Antibody Fv designs against a Vibrio helix-turn-helix protein

The target was a helix-turn-helix domain-containing protein from Vibrio.

Target sequence: MTQKSKIELRRELGLRIKKARVKSELTLSELALMVGINRITLGRIEDGASQVGAFTLLSIANVTNRPFLWLMFGSDIPEEHKIIEGFDSVEGD

Starting Fv, with the heavy chain (HC) and light chain (LC) each numbered sequentially: VH: QVQLQQSGTELMRPGASVKISCKAFGYTSTNYSINWMKQRPGQGLDWIGYIFPFNGIKTNNRKFKGKATLTVDRSSSTAYMELSSLTSEDSAVYYCARMNLSNPRGAYWGQGTLVTVSA VL: DIVLTQSPTYLAVSLGQRATISCRASESVYLEGLNKFHWYQQKPGQPPKLLIYRASNLESGIPARFSGSGSRTDFTLTINPVETDDVATYYCQQDLNLRVTFGSGTKLEIK

This is the structural model for those sequences.
């Protein structure tokens, strides 16, 4: 109920990647070329059949002009749970 | 508004190398490609290759393998193309074009760089 | 490489008449619902200027008298009516799988 399986999360991630690609009007082959993986691997990633590496996902985010976090989590990112509003005011860590 | 400024005319001798620059002015995103084209006088356009600055992936047209080397300096928003072992066949205008990665729509073209190779 | 065969090489048209330029690809440039095919105009001393993208879509700032049609392998650029500002060379271009080729060009002149 409150927690999705790893398989569900991977499939949802793959769907968001596909949506981002289609919105960018890129073929599967074209996106694969732009991010440096083969087309079959990208197809499996979009279908949720393979995991996507972090660098590949960052490249997809850049190519499709989508936020990396949106690709990772979609609308599941709790904006309200990132409350350190004054974090940027603490200089020098 | 993005603008591309290319380096000026090059008068070269056979056997030399030349490096042409293409500098972007204005705010740019990281989701673009830089494509290079060759146009000989009175003739059509030949695609040389592309480079993606965000991850460095590049591809040359087979016709230009070993002839053209594409690089980019992200900190200065400048793309470069180096032509090696120049011959008279390399005499042409060379264009750079910044393209949205999804299509050529809204592409920005440089003004062109004339390279002349004389004996 | 996908070869684009453009015709005619030279086109002379009277002011106010229709100009039609054809381009044929050696293999389909249609994939996943998209024609990866575009038209450019080039005037002397200037870089090419995009007119039509994905076969039939008019680029922003281009007059409505320019139109594109066709799909897969056979494409047409139409200029109607032809005006003096249209004297230029026109190129078709494809970028399927990010590999770019151009047609050889059509030089449009006014009779």
């Amino acid at each position: 109920m409150t927690q999705k399986s790893k398989i569900e999360l991977r499939r949802e991630l793959g769907l968001r990647i596909k949506k981002a690609r289609v919105k960018s009007e890129l073929t599967l082959s074209e996106l694969a070329l732009m991010v440096g993986i083969n087309r079959i691997t990208l197809g499996r990633i979009e279908d949720g059949a393979s995991q996507v590496g972090a660098f590949t996902l960052l490249s997809i985010a850049n190519v499709t002009n989508r936020p990396f976090l949106w690709l990772m989590f979609g609308s599941d990112i709790p904006e309200e749970h990132k409350i350190i509003e004054g974090f940027d005011s603490v200089e020098g860590d | 508004q993005v603008q591309l400024q290319q380096s000026g005319t090059e008068l070269m001798r056979p056997g030399a190398s030349v490096k042409i620059s293409c500098k972007a002015f204005g705010y740019t995103s990281t989701n673009y490609s830089i494509n290079w084209m060759k146009q000989r006088p009175g003739q059509g356009l030949d695609w040389i290759g592309y480079i993606f600055p965000f991850n460095g992936i590049k591809t040359n047209n087979r016709k230009f393998k070993g002839k053209a080397t594409l690089t980019v300096d992200r900190s200065s928003s400048t793309a470069y193309m180096e032509l090696s072992s120049l011959t008279s066949e390399d005499s042409a205008v060379y264009y750079c074009a910044r393209m949205n990665l999804s299509n050529p729509r809204g592409a920005y073209w440089g003004q062109g760089t004339l390279v002349t190779v004389s004996a | 490489d996908i070869v684009l065969t453009q015709s005619p090489t030279y086109l002379a048209v009277s002011l106010g008449q229709r100009a039609t330029i054809s381009c044929r690809a050696s293999e389909s440039v249609y994939l996943e619902g998209l024609n990866k095919f575009h038209w450019y105009q080039q005037k002397p001393g200037q870089p090419p200027k995009l007119l039509i993208y994905r076969a039939s879509n008019l680029e922003s700032g281009i007059p409505a008298r320019f139109s594109g049609s066709g799909s897969r392998t056979d494409f047409t650029l139409t200029i109607n009516p032809v005006e003096t500002d249209d004297v230029a060379t026109y190129y078709c271009q494809q970028d399927l799988n990010l590999r770019v080729t151009f047609g050889s060009g059509t030089k449009l002149e006014i009779k």

All structures and binding effects described here came from computation, and none was measured.

1. The first design made the substitution LC Leu31→Glu in CDR-L1, where the leucine rested against target Thr27. Predicted binding was improved, and this design became the template, the best so far and the base for further substitutions. The glutamate lay against the same threonine, so the contacts did not explain the gain, although a polar side chain may have suited that polar neighbour better.

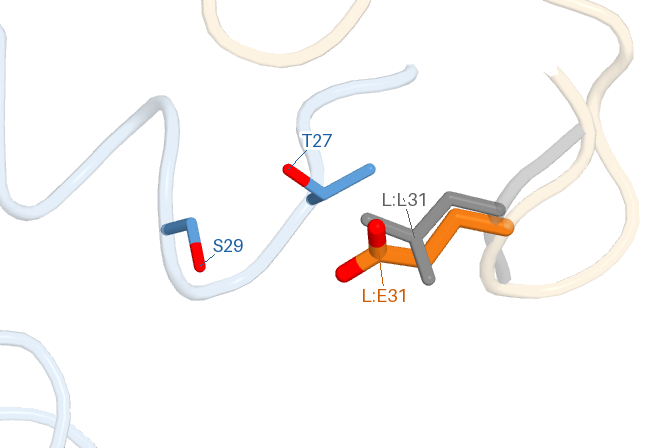
LC Leu31→Glu beside target Thr27 and Ser29, with the old side chain in gray, the new one in orange and target residues in blue. The close-ups each come from a single predicted structure, whose polar contacts are dashed; a bond that most other predictions lack is treated as absent in the text.

2. HC Ile57→Asn (CDR-H2), LC Arg54→Ile (CDR-L2) and LC Leu98→Ile (CDR-L3) were made together. HC Ile57 had touched target Val35, LC Arg54 had formed a salt bridge with target Glu25, and LC Leu98 had lain against target Glu30 and Met34. The predicted effect was negative, and the template was kept. HC Asn57 hydrogen-bonded to the backbone of target Met34, LC Ile54 only grazed Glu25, and LC Ile98 kept the leucine's partners. HC Asn103 gained a hydrogen bond and HC Arg105 a salt bridge to target Glu25, while HC Asn31 left target Val63. Losing the LC salt bridge may have contributed, but this design did not separate the substitutions.

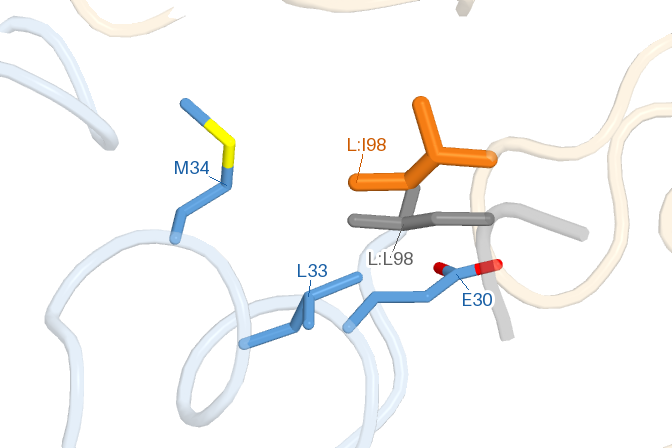
LC Leu98→Ile with target Glu30, Leu33 and Met34.

3. LC Leu98→Glu replaced the leucine that sat against target Glu30 and Met34. Computed binding went down sharply, and the substitution was dropped. The new glutamate touched target Leu33 but brought its negative charge close to Glu30. Repulsion between the acids, along with the loss of nonpolar contact with Met34, was the likely cause.

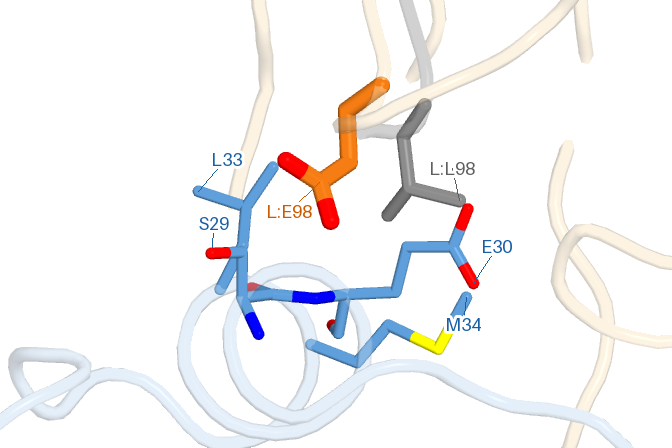
LC Leu98→Glu with target Ser29, Glu30, Leu33 and Met34.

4. LC Arg54→Gln changed the CDR-L2 arginine that paired with target Glu25. The design was predicted to bind more weakly and was set aside. The neutral, shorter glutamine found no lasting contact. LC Lys36 also lost its hydrogen bond to the target Glu25 backbone, and HC Phe52 and Phe54 came away from target Val63 and Ser59, respectively. New contacts from HC Asn31, HC Leu101 and LC Asn97 apparently did not make up for these losses and the missing salt bridge.

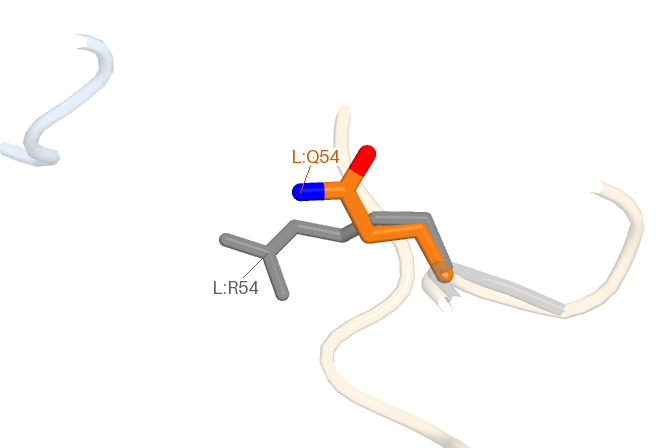
LC Arg54→Gln, with the old binder laid onto the new pose and no target residue near enough to draw.

5. LC Glu32→Met altered a CDR-L1 residue that formed a salt bridge with target Arg21, leaned on Thr27 and hydrogen-bonded to the Leu28 backbone. Predicted binding was greatly reduced, so the template stood. The variant could not be placed reliably on the target, which left its contacts unknown. Methionine has no charge and accepts hydrogen bonds poorly, so the substitution probably removed an anchor.

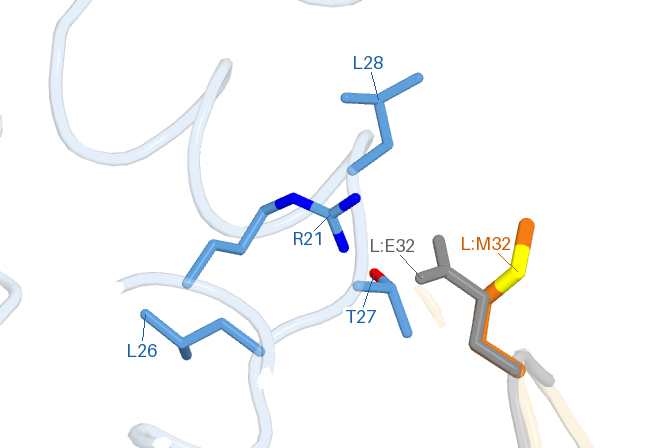
LC Glu32→Met, laid onto the earlier design's pose, with target Arg21, Leu26, Thr27 and Leu28.

6. This design combined HC Thr30→Ser (CDR-H1), HC Asn55→Val (CDR-H2) and LC Asn97→His (CDR-L3). HC Thr30 had brushed target Asn62, HC Asn55 had hydrogen-bonded to the target Met34 backbone, and the backbone of LC Asn97 had bonded to target Glu30. Computed binding went down, and none of the three was kept. HC Ser30 had no stable partner, HC Val55 only skimmed target Met34 and Val63, and LC His97 scarcely reached target Ser29 and Glu30. HC Phe52 and Phe54 left target Val63 and Ser59, while HC Asn31 gained a bond to the Asn62 backbone. The lost hydrogen bonds were a plausible cause, though no single substitution could be blamed.

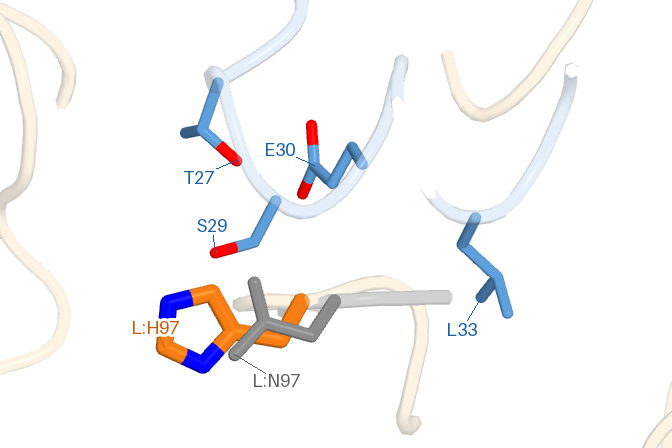
LC Asn97→His with target Thr27, Ser29, Glu30 and Leu33.

7. HC Leu101→Val shortened a CDR-H3 residue that made only faint contact with target Leu26. Predicted binding was essentially unchanged, and the template retained leucine. The valine nestled against target Leu26, Glu30 and Met34, and HC Ser102 also reached Leu26. These added contacts seemed to be worth little on balance.

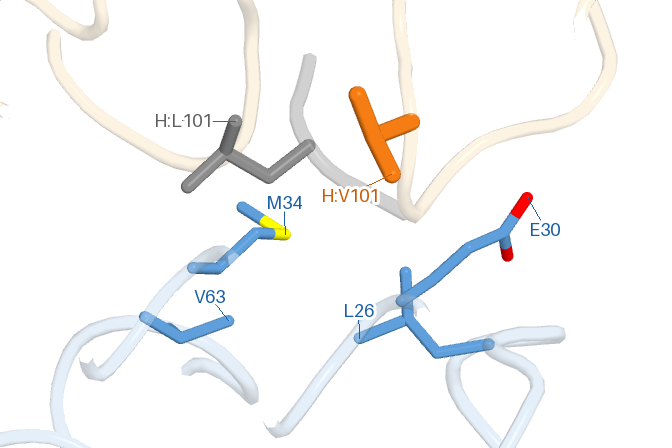
HC Leu101→Val with target Leu26, Glu30, Met34 and Val63.

8. HC Asn31→Ser and Tyr32→Phe in CDR-H1 came together with HC Phe52→Val in CDR-H2. Asn31 and Phe52 had both touched target Val63, while Tyr32 had no consistent contact. The design was predicted to bind more tightly and became the template. HC Ser31 stayed against Val63, and HC Phe32 and Val52 both met target Met34. Closer nonpolar cover for that methionine may have produced the gain, but the credit belonged to the set as a whole.

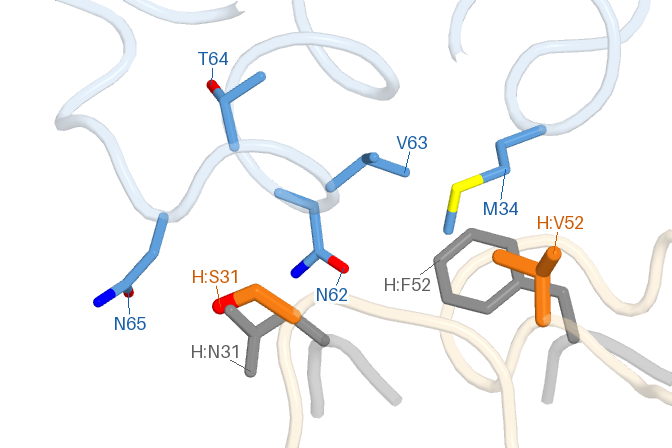
HC Asn31→Ser and Phe52→Val with target Met34, Asn62, Val63, Thr64 and Asn65.

9. HC Tyr27→Phe removed the hydroxyl from a CDR-H1 residue with no persistent target contact. The predicted effect was negative, and tyrosine stayed. The phenylalanine did not engage the target either, while HC Thr30 gained a hydrogen bond to target Asn62 and HC Leu101 reached target Met34. The contacts did not explain the result; the hydroxyl may have helped to shape the loop.

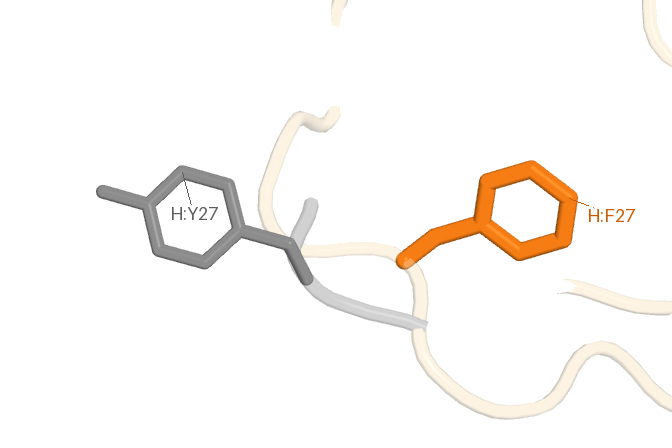
HC Tyr27→Phe, with the old binder laid onto the new pose and no target residue within drawing range.

10. HC Phe54→Met replaced a CDR-H2 ring that lay across target Leu58, Ser59 and Asn62. Predicted binding was reduced, and the template was left as it was. The methionine touched only Asn62, although new hydrogen bonds joined HC Ser31 to target Asn65 and HC Ser102 to the target Ser24 backbone. A broad, rigid ring probably covered this helix face better than a flexible chain could.

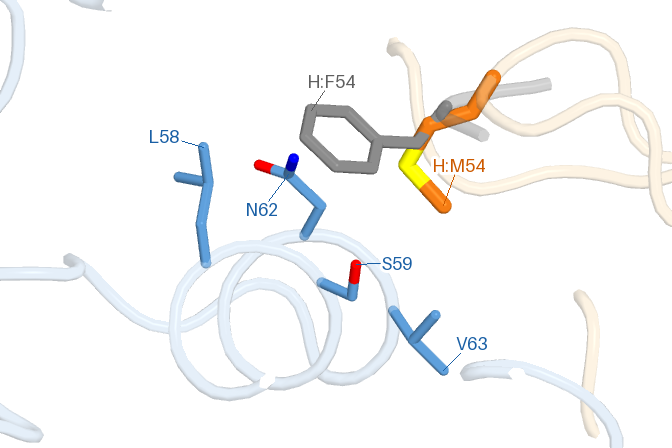
HC Phe54→Met with target Leu58, Ser59, Asn62 and Val63.

11. HC Ser102→Asn (CDR-H3) was combined with LC Lys36→Leu (CDR-L1) and LC Arg54→Tyr. The serine had lightly touched target Ser24 and Glu25. The lysine had hydrogen-bonded to the Glu25 backbone and lain along target Glu30 in a salt bridge, and the arginine had paired with Glu25. Computed binding went down steeply, and the design was discarded. No dependable pose emerged from which to read new contacts. Removing both positive charges opposite the target's glutamates was the likeliest reason, though each substitution's share was unknown.

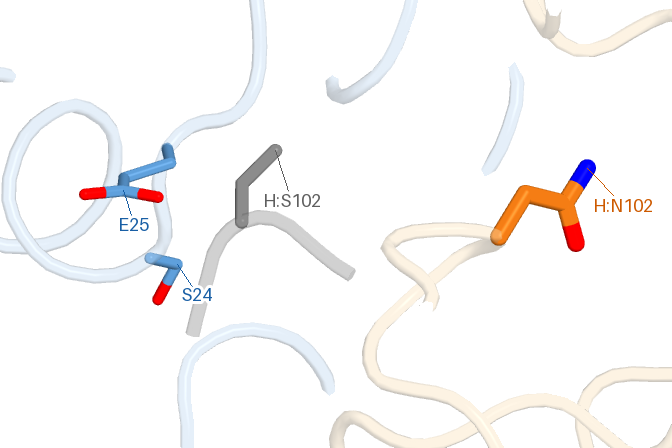
HC Ser102→Asn, laid onto the earlier design's pose, with target Ser24 and Glu25.

12. HC Asn103→Gln lengthened a CDR-H3 residue that just reached target Ser24. The predicted effect was positive, and the substitution entered the template. HC Gln103 made a hydrogen bond through its backbone to target Asn65, and HC Phe54 gained contact with target Phe55. Since neither contact used the new side chain, the benefit may have come from a shift in how the loop or the whole Fv sat.

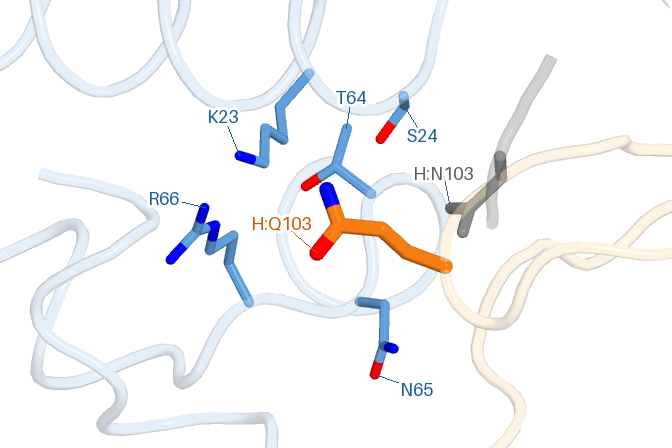
HC Asn103→Gln, with the old binder laid onto the new pose, near target Lys23, Ser24, Thr64, Asn65 and Arg66.

13. HC Arg105→Lys exchanged one positive side chain for another in CDR-H3, where the arginine formed a salt bridge with target Glu25. Computed binding stayed about level, and arginine was retained. The lysine held no regular contact, so this salt bridge appeared dispensable, perhaps because LC Arg54 already paired with the same glutamate.

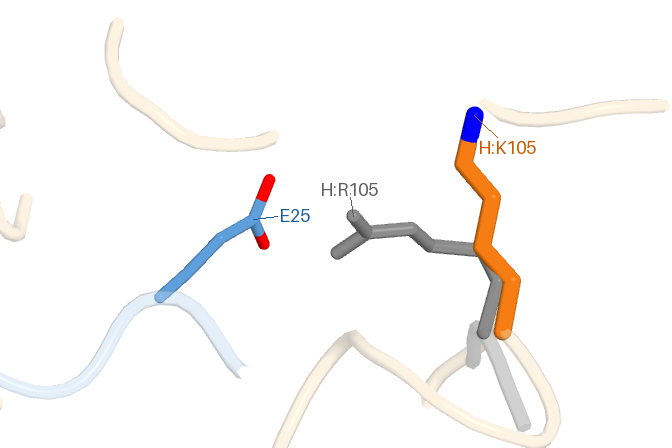
HC Arg105→Lys with target Glu25.

14. HC Leu101→Arg placed a charge where the leucine, in this template, grazed target Glu25. The predicted effect was roughly neutral, and the template did not change. The arginine formed no salt bridge and only brushed target Ser24, while HC Phe54 and Asn55 lost contact with target Phe55. A positive charge that found no partner apparently offered little.

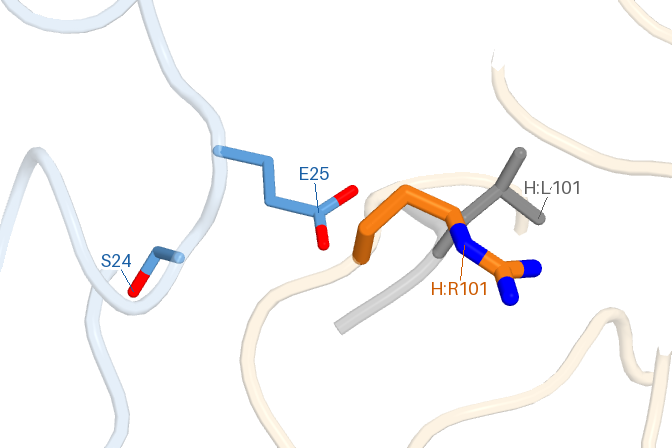
HC Leu101→Arg with target Ser24 and Glu25.

15. HC Thr28→Met changed a CDR-H1 residue in marginal contact with target Phe87. The design was predicted to bind about as tightly as the template and was not adopted. The methionine did not settle against the target, which suggested that this position lay at the fringe of the interface.

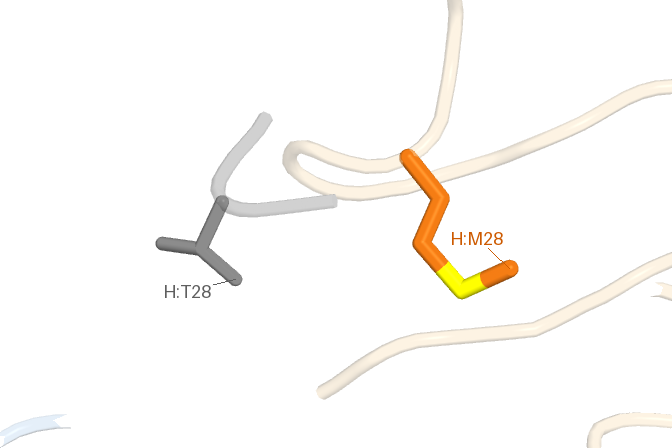
HC Thr28→Met, with the old binder laid onto the new pose and no target residue close enough to show.

16. HC Leu101→Pro put a backbone-constraining residue in place of the leucine that skimmed target Glu25. Predicted binding was about unchanged, and leucine remained. The proline made no sustained target contact. With valine and arginine also tolerated, this side chain probably contributed little.

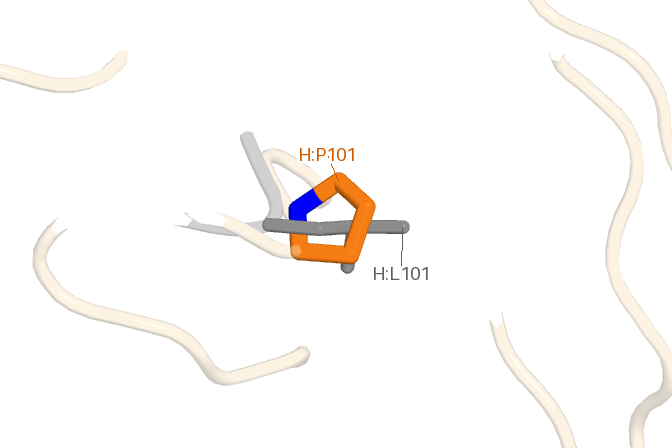
HC Leu101→Pro, with no target residue near enough to draw.

The best overall was design 12, which carried LC Leu31→Glu together with HC Asn31→Ser, Tyr32→Phe, Phe52→Val and Asn103→Gln. It was predicted to bind far more tightly than the starting Fv, and its interface was modelled with confidence.

Final sequence: VH: QVQLQQSGTELMRPGASVKISCKAFGYTSTSFSINWMKQRPGQGLDWIGYIVPFNGIKTNNRKFKGKATLTVDRSSSTAYMELSSLTSEDSAVYYCARMNLSQPRGAYWGQGTLVTVSA VL: DIVLTQSPTYLAVSLGQRATISCRASESVYEEGLNKFHWYQQKPGQPPKLLIYRASNLESGIPARFSGSGSRTDFTLTINPVETDDVATYYCQQDLNLRVTFGSGTKLEIK

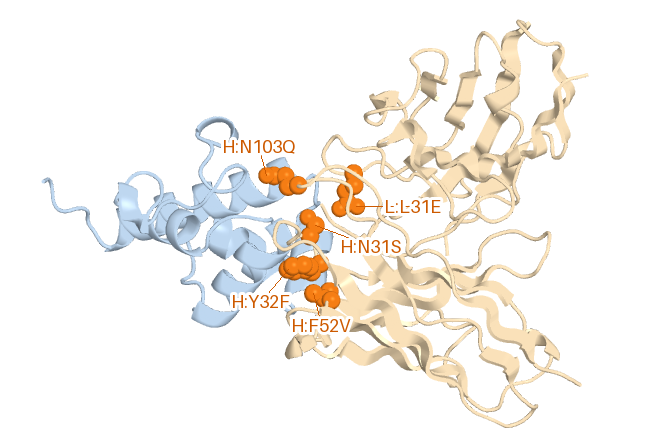
The whole final complex, with the target in pale blue, the binder in pale orange and the side chains that differ from the start as orange spheres.

On the LC, the predictions favored charges that complemented the target's. The clearest cases were an acid at LC 32 for target Arg21 and the Leu28 backbone, and an arginine at LC 54 for target Glu25. LC Lys36, facing target Glu30, fitted the pattern but was changed only in combination, as were the hydrogen-bonding LC Asn97 and HC Asn55. Nonpolar leucine suited LC 98 beside target Glu30, Leu33 and Met34, whereas glutamate was preferred to leucine at LC 31.

On the HC, the predictions favored an aromatic ring at 54 against target Phe55, Leu58, Ser59 and Asn62, glutamine at 103 near target Asn65, and Ser31, Phe32 and Val52 as a group around target Met34 and Val63. HC 28, 101 and 105 tolerated the substitutions tried without benefiting. The changes to avoid, by these predictions, were placing an acid at LC 98, neutralizing the LC salt bridges, and removing the ring of HC Phe54 or the hydroxyl of HC Tyr27.